# An antibody Fv against a MoaD/ThiS family protein

The target is a MoaD/ThiS family protein from Alphaproteobacteria, one of a group of small sulfur carriers. The site spans a face of strands, neighboring loops and the C-terminal tail.

Target sequence: MARVIFYGRLADRAGRERRAPVAGQGETLRHFLTRMAGDDAELAAMLSGQGINFAVNDSIAPPETVIGDADEIAVMPPFSGG

Starting design: VH: QVQLQESGPGLVKPSETLSLTCTVSGGSIDKGIPAWGWIRQPPGKGLEWIGSILYTGSANYNPSLKSRVTISVDTSKNQFSLKMNSMTAADTAVYYCAREEIRLDRERYGAYIDTTFYWGQGTLVTVSS VL: QSALTQPPSVSGAPGQRVAISCTGSSANIGAGYYVHWYQQLPRTAPKLLIYGNNKRASGVPDRFSGSQSGTSASLVITGLQPEDEADYFCQSADSSLGALVFGTGTKVTVL

Predicted starting complex, target first:
Amino acid sequence: MARVIFYGRLADRAGRERRAPVAGQGETLRHFLTRMAGDDAELAAMLSGQGINFAVNDSIAPPETVIGDADEIAVMPPFSGG
Amino acid sequence: QVQLQESGPGLVKPSETLSLTCTVSGGSIDKGIPAWGWIRQPPGKGLEWIGSILYTGSANYNPSLKSRVTISVDTSKNQFSLKMNSMTAADTAVYYCAREEIRLDRERYGAYIDTTFYWGQGTLVTVSS
Amino acid sequence: QSALTQPPSVSGAPGQRVAISCTGSSANIGAGYYVHWYQQLPRTAPKLLIYGNNKRASGVPDRFSGSQSGTSASLVITGLQPEDEADYFCQSADSSLGALVFGTGTKVTVL
Repeated sequence: MARVIFYGRLADRAGRERRAPVAGQGETLRHFLTRMAGDDAELAAMLSGQGINFAVNDSIAPPETVIGDADEIAVMPPFSGG
Repeated sequence: QVQLQESGPGLVKPSETLSLTCTVSGGSIDKGIPAWGWIRQPPGKGLEWIGSILYTGSANYNPSLKSRVTISVDTSKNQFSLKMNSMTAADTAVYYCAREEIRLDRERYGAYIDTTFYWGQGTLVTVSS
Repeated sequence: QSALTQPPSVSGAPGQRVAISCTGSSANIGAGYYVHWYQQLPRTAPKLLIYGNNKRASGVPDRFSGSQSGTSASLVITGLQPEDEADYFCQSADSSLGALVFGTGTKVTVL
């Protein structure tokens, strides 16, 4: 399962970590995050929020990045801290 | 190591647009985790963060300046740039480009991102009629 | 008003200890945002000194130390040297302003 780690105060709403299976070959980061959020409107809004960025295995990743079950995804707020 | 050099005009007329470029050498801006930022310092005064951009084009701006600032990146030239509209005498400052180091701290409680600046040399921009 | 306030100046004799405060609020340091410190020598760009409240940047002598408590932070220089004469700025983030913020700056004078 891919690991999604929420940094800073994003963790207050989403928890520190979530895990979800990748839906097969070629799934993009955008599609994966949409499926992971499901019908949780607050999580979906947070993941699409202004200034929110993502890293895959410690490299900034655009939403079209293809991911796999071994990947670690960082959800990064615009400012660092608790 | 990585070096940053600001370039652009040192004199801008009131109401005109400032255009600055930062050239990065000794490293590439086309990947990785750092952001690329602009900070200014009026003569004899403190520092003000203007904004930052990721290599993907995703930018984050100081809301006090956001209405007149655009930051962009050109990864093919290893450069990022600042445009600031409607310049006034109050915008006279040394303008710094900077590499914004982002550290993912998994060892500390809360797993924080740690954001620090490594600065270019700075360029004085004077707004005068 | 600045989000982070520092004393305008501090002074000490060579070998002495000086401390520089960075006073914030519940919107910045008190919200858990890290404090970083920069040294700015005359007519030069700022240089990272302390990051993550208390970690020294590469090459920074151990006579520099940082701490944070509540809504404030502190930079301490022990064994003050003539080359430490500079301006010092704290830096954090502020959720109310939606921005990265710098302190008002402190000039350290070595007597």

All structures and binding outcomes here are computed, not measured. Numbering is sequential along each chain. Binder residues are marked VH or VL, and unmarked residues belong to the target.

## CDR-H3 and the target's strands

Mutant 1. After VH p.Tyr55Phe + VH p.Arg106Ser + VH p.Thr115Gln + VL p.Ala99Val, how well does this binder bind?

Result: Less well than before, the model predicts. VH Arg106 forms salt bridges with Asp58 and Glu72 and hydrogen-bonds to Tyr7, whereas serine holds nothing steadily. VH Phe55 lacks the hydroxyl that bonds to the Ile60 backbone. The pose shifts, and these losses seem to outweigh the new contacts of VH Gln115 with Phe79.

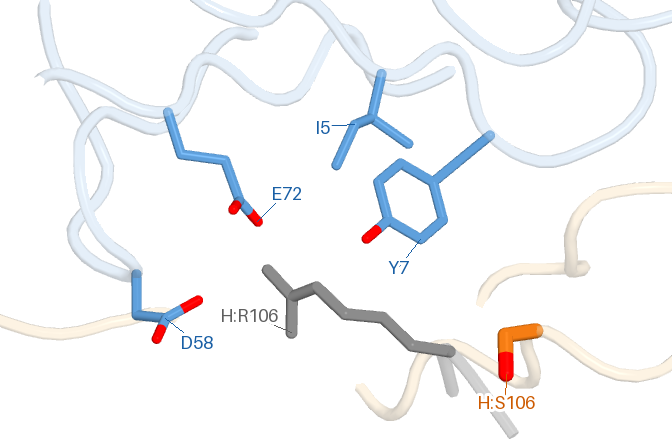
VH p.Arg106Ser near Tyr7, Asp58 and Glu72, with the old side chain gray, the new one orange and target residues blue. In every panel, a dashed line is a polar contact in that particular model; the text goes by what most predictions agree on, which may be fewer bonds.

Mutant 2. Does VH p.Leu104Val + VL p.Tyr33Arg damage the interface?

Result: Yes, predicted binding suffers greatly. In the running best, VH Leu104 rests against Tyr7, and VL Tyr33 against Ser80 and Gly81. The mutant cannot be placed reliably, so either the shorter side chain or the lost ring could be responsible.

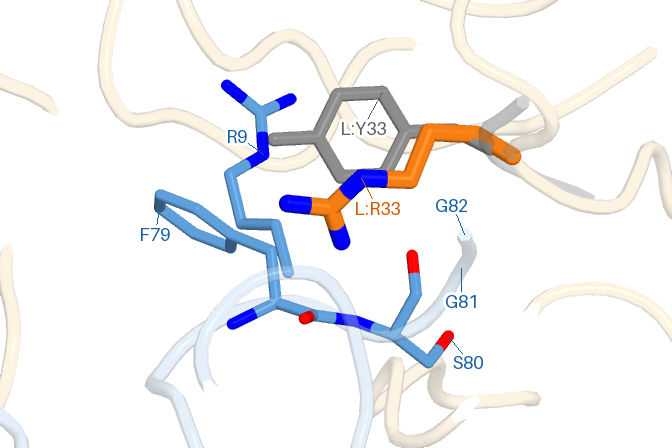
VL p.Tyr33Arg near Ser80 and Gly81, with the mutant laid onto the earlier pose.

Mutant 3. If the running best acquires VH p.Leu104Arg + VL p.Tyr34Trp, which way does binding move?

Result: Sharply downward, by prediction. Again no dependable pose emerges. VL Tyr34 only grazes Gly81, which makes a charge in place of the leucine against Tyr7 the likelier cause, though tryptophan's bulk could contribute.

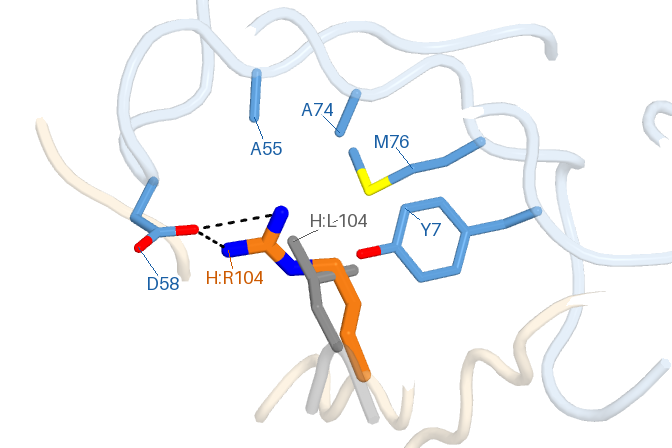
VH p.Leu104Arg near Tyr7, Ala74 and Met76.

Mutant 4. Is VH p.Arg106Leu + VH p.Ala111Tyr a stronger binder than the running best?

Result: No, it is modelled as weaker. In a shifted pose, VH Leu106 lies against Ile5 and Tyr7 and makes a backbone bond to Arg16, but it cannot form salt bridges. VH Tyr111 gives up alanine's contact with Tyr7, perhaps because the ring needs more room.

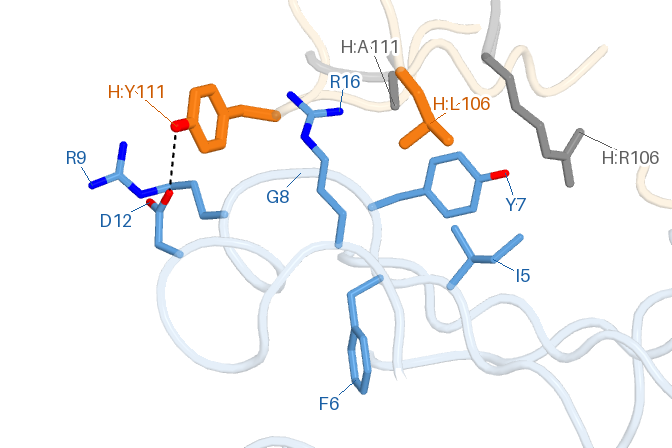
VH p.Arg106Leu + VH p.Ala111Tyr near Ile5, Tyr7 and Arg16, with the old binder laid onto the new pose.

Mutant 5. What is VH p.Leu54Trp + VH p.Arg106Lys + VH p.Tyr112Pro + VH p.Ile113Ser likely to do to binding?

Result: Likely diminish it. VH Trp54 keeps leucine's partners, but VH Lys106 retains only the Glu72 salt bridge. VH Pro112 leaves Gly81 and Gly82, and VH Ser113 drops isoleucine's contacts with Tyr7, Met76, Pro77 and Ser80. The cost may be spread across CDR-H3.

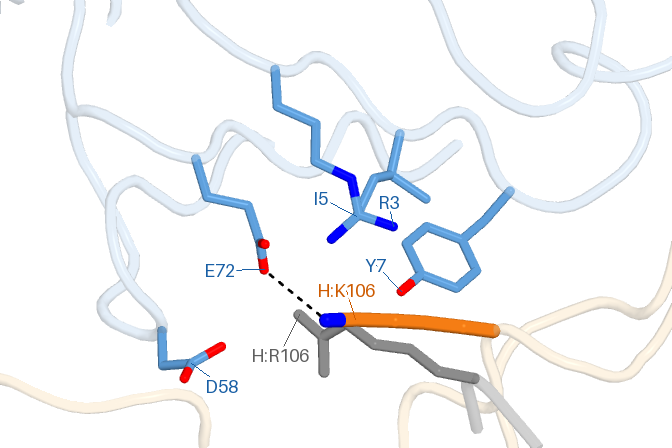
VH p.Arg106Lys near Tyr7, Asp58 and Glu72.

## CDR-H1, CDR-H2 and the target's loops

Mutant 6. Where does VH p.Ile33Leu + VH p.Asn60Asp stand relative to the running best?

Result: Ahead in predicted binding, so it becomes the running best. VH Leu33 covers Asp58 and Ile60 as isoleucine does. VH Asn60 only brushes the tail, while aspartate, a good hydrogen-bond acceptor, bonds to the backbone and side chain of Ser80. VH Leu54 and VH Ile102 also close onto Phe79. Either change could be responsible.

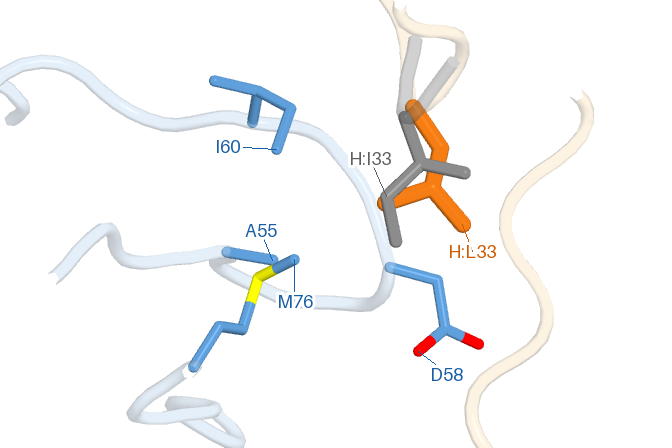
VH p.Ile33Leu near Asp58 and Ile60.

Mutant 7. How well does the binder bind after VH p.Gly32Ser + VH p.Thr56Gly + VH p.Arg106Lys + VL p.Ser95Asn?

Result: Probably far less well. VH Ser32 loses glycine's backbone bonds to Ser59 and Ile60, VH Gly56 hardly reaches Pro62, and VH Tyr55 lets go of Ile60. VH Lys106 again misses Asp58. VL Asn95 gains contact with Arg9, apparently too little to offset the loosened loop.

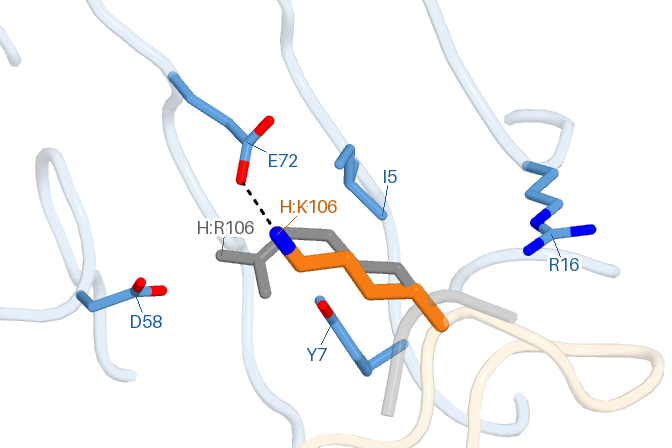
VH p.Arg106Lys near Arg16, Asp58 and Glu72.

Mutant 8. Does VH p.Asp60Ser + VH p.Tyr112Trp harm the interface?

Result: No, binding is expected to hold about level, and the running best stays. VH Ser60 loses the Ser80 bonds, while both rings at VH 112 only skim the target. Those bonds therefore look dispensable.

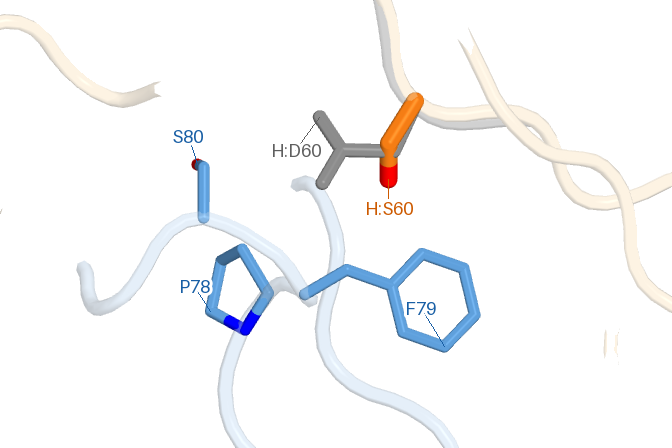
VH p.Asp60Ser near Phe79 and Ser80.

Mutant 9. Which way does binding move with VH p.Leu54Phe + VH p.Asp60Asn?

Result: Probably nowhere, and neither change is kept. VH Phe54 retains Asn53 and Ile60 but loses Phe79, and VH Asn60 gives up the Ser80 bonds. VH Leu33 gains Met76. This hints that leucine contributes to mutant 6's gain, although phenylalanine clouds the comparison.

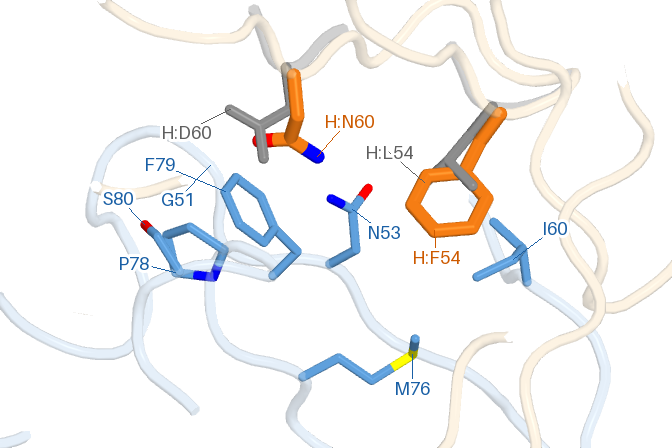
VH p.Leu54Phe + VH p.Asp60Asn near Asn53, Ile60, Phe79 and Ser80.

## The heavy-chain loops around Tyr7 and Ile60

Mutant 10. Is VH p.Leu33Ser + VH p.Ile113Pro stronger than the running best?

Result: No, it is predicted to be much weaker. VH Ser33 scarcely reaches Asp58 and Ile60, and VH Pro113 keeps Met76 but loses Tyr7 and Pro77. Thinning two nonpolar patches together plausibly explains the drop.

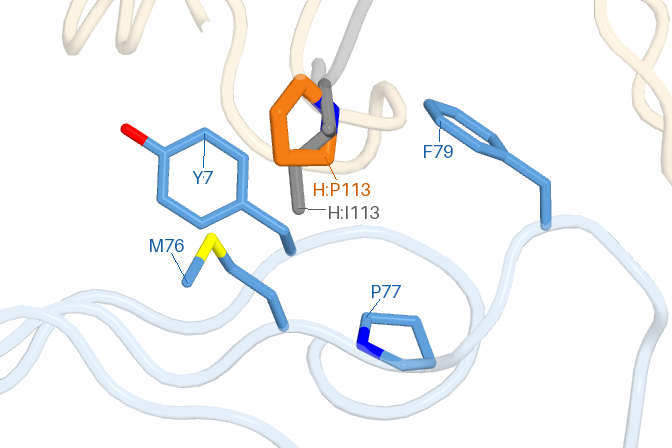
VH p.Ile113Pro near Tyr7, Met76 and Pro77.

Mutant 11. What is VH p.Gly32Leu + VH p.Leu104Arg likely to do to binding?

Result: Likely reduce it severely. No trustworthy pose is found. Leucine may crowd the close backbone approach of VH Gly32 to Ser59 and Ile60, and arginine again replaces the leucine against Tyr7.

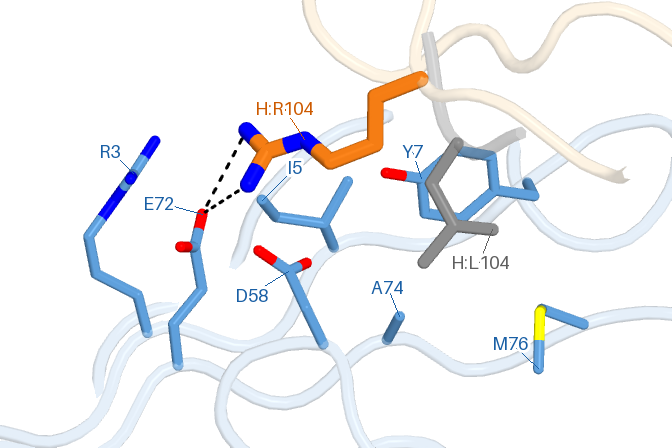
VH p.Leu104Arg near Tyr7, Ala74 and Met76.

Mutant 12. Where does VH p.Glu107Thr + VH p.Gly110Asp stand against the running best?

Result: About level in the predictions, so it is not carried forward. VH Thr107 loses only a glancing contact with Arg16. VH Asp110 preserves glycine's bond to Gly8, which runs between backbones and needs no particular side chain.

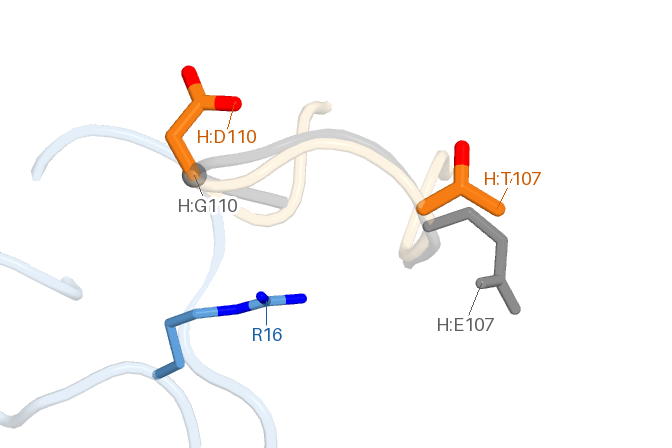
VH p.Gly110Asp + VH p.Glu107Thr near Arg16.

Mutant 13. After VH p.Leu54Pro + VH p.Tyr55His, how well does the binder bind?

Result: Probably less well. VH His55 preserves tyrosine's packing and hydrogen bond at Ile60. VH Pro54 loses Asn53, as does VH Ser58, and VH Leu33 slips off Ile60. Proline may distort CDR-H2, though it is not tested alone.

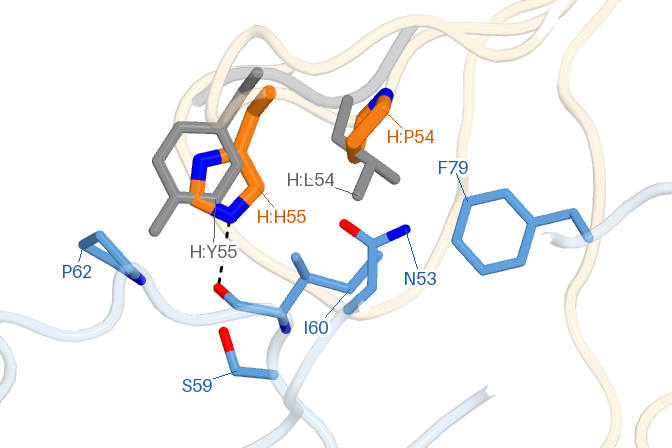
VH p.Leu54Pro + VH p.Tyr55His near Asn53, Ile60 and Phe79.

## The surroundings of Phe79

Mutant 14. Does VH p.Pro34Val + VH p.Glu100Val damage the interface?

Result: No, it likely benefits binding, and this becomes the running best. Neither original residue touches the target steadily, and of the valines only VH Val34 grazes it, at Ile60. VH Ile113 gains Phe79, while hydrogen bonds to Ser59 and the Ser80 backbone disappear. The contacts do not explain the gain.

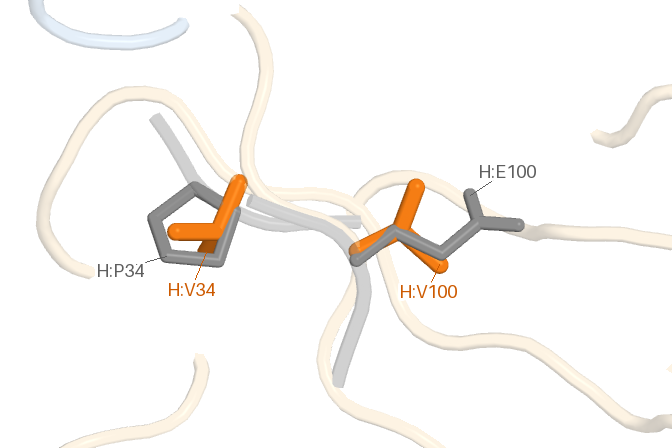
VH p.Pro34Val + VH p.Glu100Val, with no target residue close enough to draw.

Mutant 15. If the running best acquires VH p.Ile102Arg + VH p.Arg106Tyr, which way does binding move?

Result: Steeply downward, most likely. VH Arg102 still meets Phe79 and adds bonds to the Pro77 and Pro78 backbones, but brings charge into a nonpolar patch. VH Tyr106 trades the Asp58 and Glu72 salt bridges for a hydrogen bond to Glu17. The new bonds seem poor compensation.

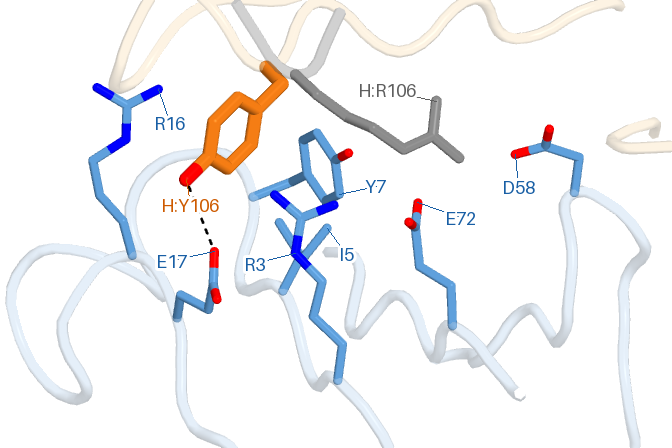
VH p.Arg106Tyr near Glu17, Asp58 and Glu72.

Mutant 16. Is VH p.Gly110Glu + VH p.Ile113Leu + VL p.Ala31Gly + VL p.Leu97Asn stronger than the running best?

Result: Yes, it is predicted to be stronger, and it becomes the running best. The pose shifts. VH Leu113 keeps Phe79 but leaves Tyr7, Met76 and Pro77, while VH Asp60 gains bonds to the Phe79 and Ser80 backbones. VH Glu110, like glycine, only skims the target, and neither VL position makes steady contact. A better fit around the tail may be the reason, but no single change can be credited.

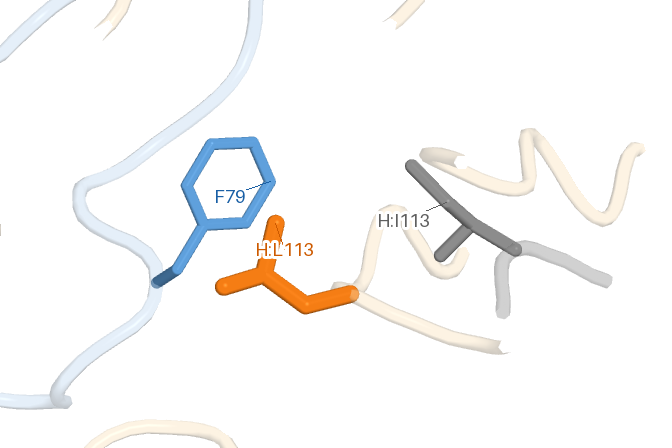
VH p.Ile113Leu near Phe79, with the old binder laid onto the new pose.

## What this target wants from a binder

The best design overall is mutant 16, which also carries the changes of mutants 6 and 14. It is predicted to bind far better than the start, with a confidently modelled interface.

Final design: VH: QVQLQESGPGLVKPSETLSLTCTVSGGSIDKGLVAWGWIRQPPGKGLEWIGSILYTGSADYNPSLKSRVTISVDTSKNQFSLKMNSMTAADTAVYYCARVEIRLDRERYEAYLDTTFYWGQGTLVTVSS VL: QSALTQPPSVSGAPGQRVAISCTGSSANIGGGYYVHWYQQLPRTAPKLLIYGNNKRASGVPDRFSGSQSGTSASLVITGLQPEDEADYFCQSADSSNGALVFGTGTKVTVL

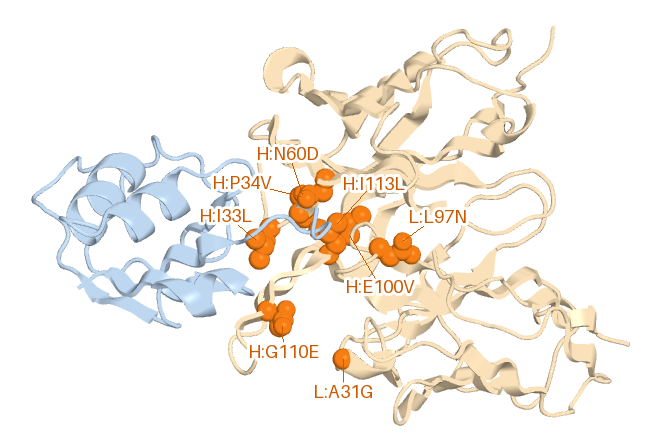
The final complex, with the target pale blue, the binder pale orange and side chains that differ from the start as orange spheres.

The predictions favor nonpolar cover at three places: VH Leu104 and VH Ala111 on Tyr7 and Met76, VH Leu33 and VH Leu54 on Ile60, and VH Ile102, VH Leu113 and VL Ala99 around Phe79. They also favor arginine at VH 106 facing Glu72, glycine at VH 32, and a hydrogen-bonding ring at VH 55 for the Ile60 backbone. VH 60 tolerates several small polar residues, and VH 110 accepts acidic ones.

They disfavor arginine at VH 102 or 104, serine at VH 33, serine or proline at VH 113, proline at VH 54, and replacing VH Gly32, VH Leu104 or VH Arg106. Every mutant combines changes, so each preference remains an inference.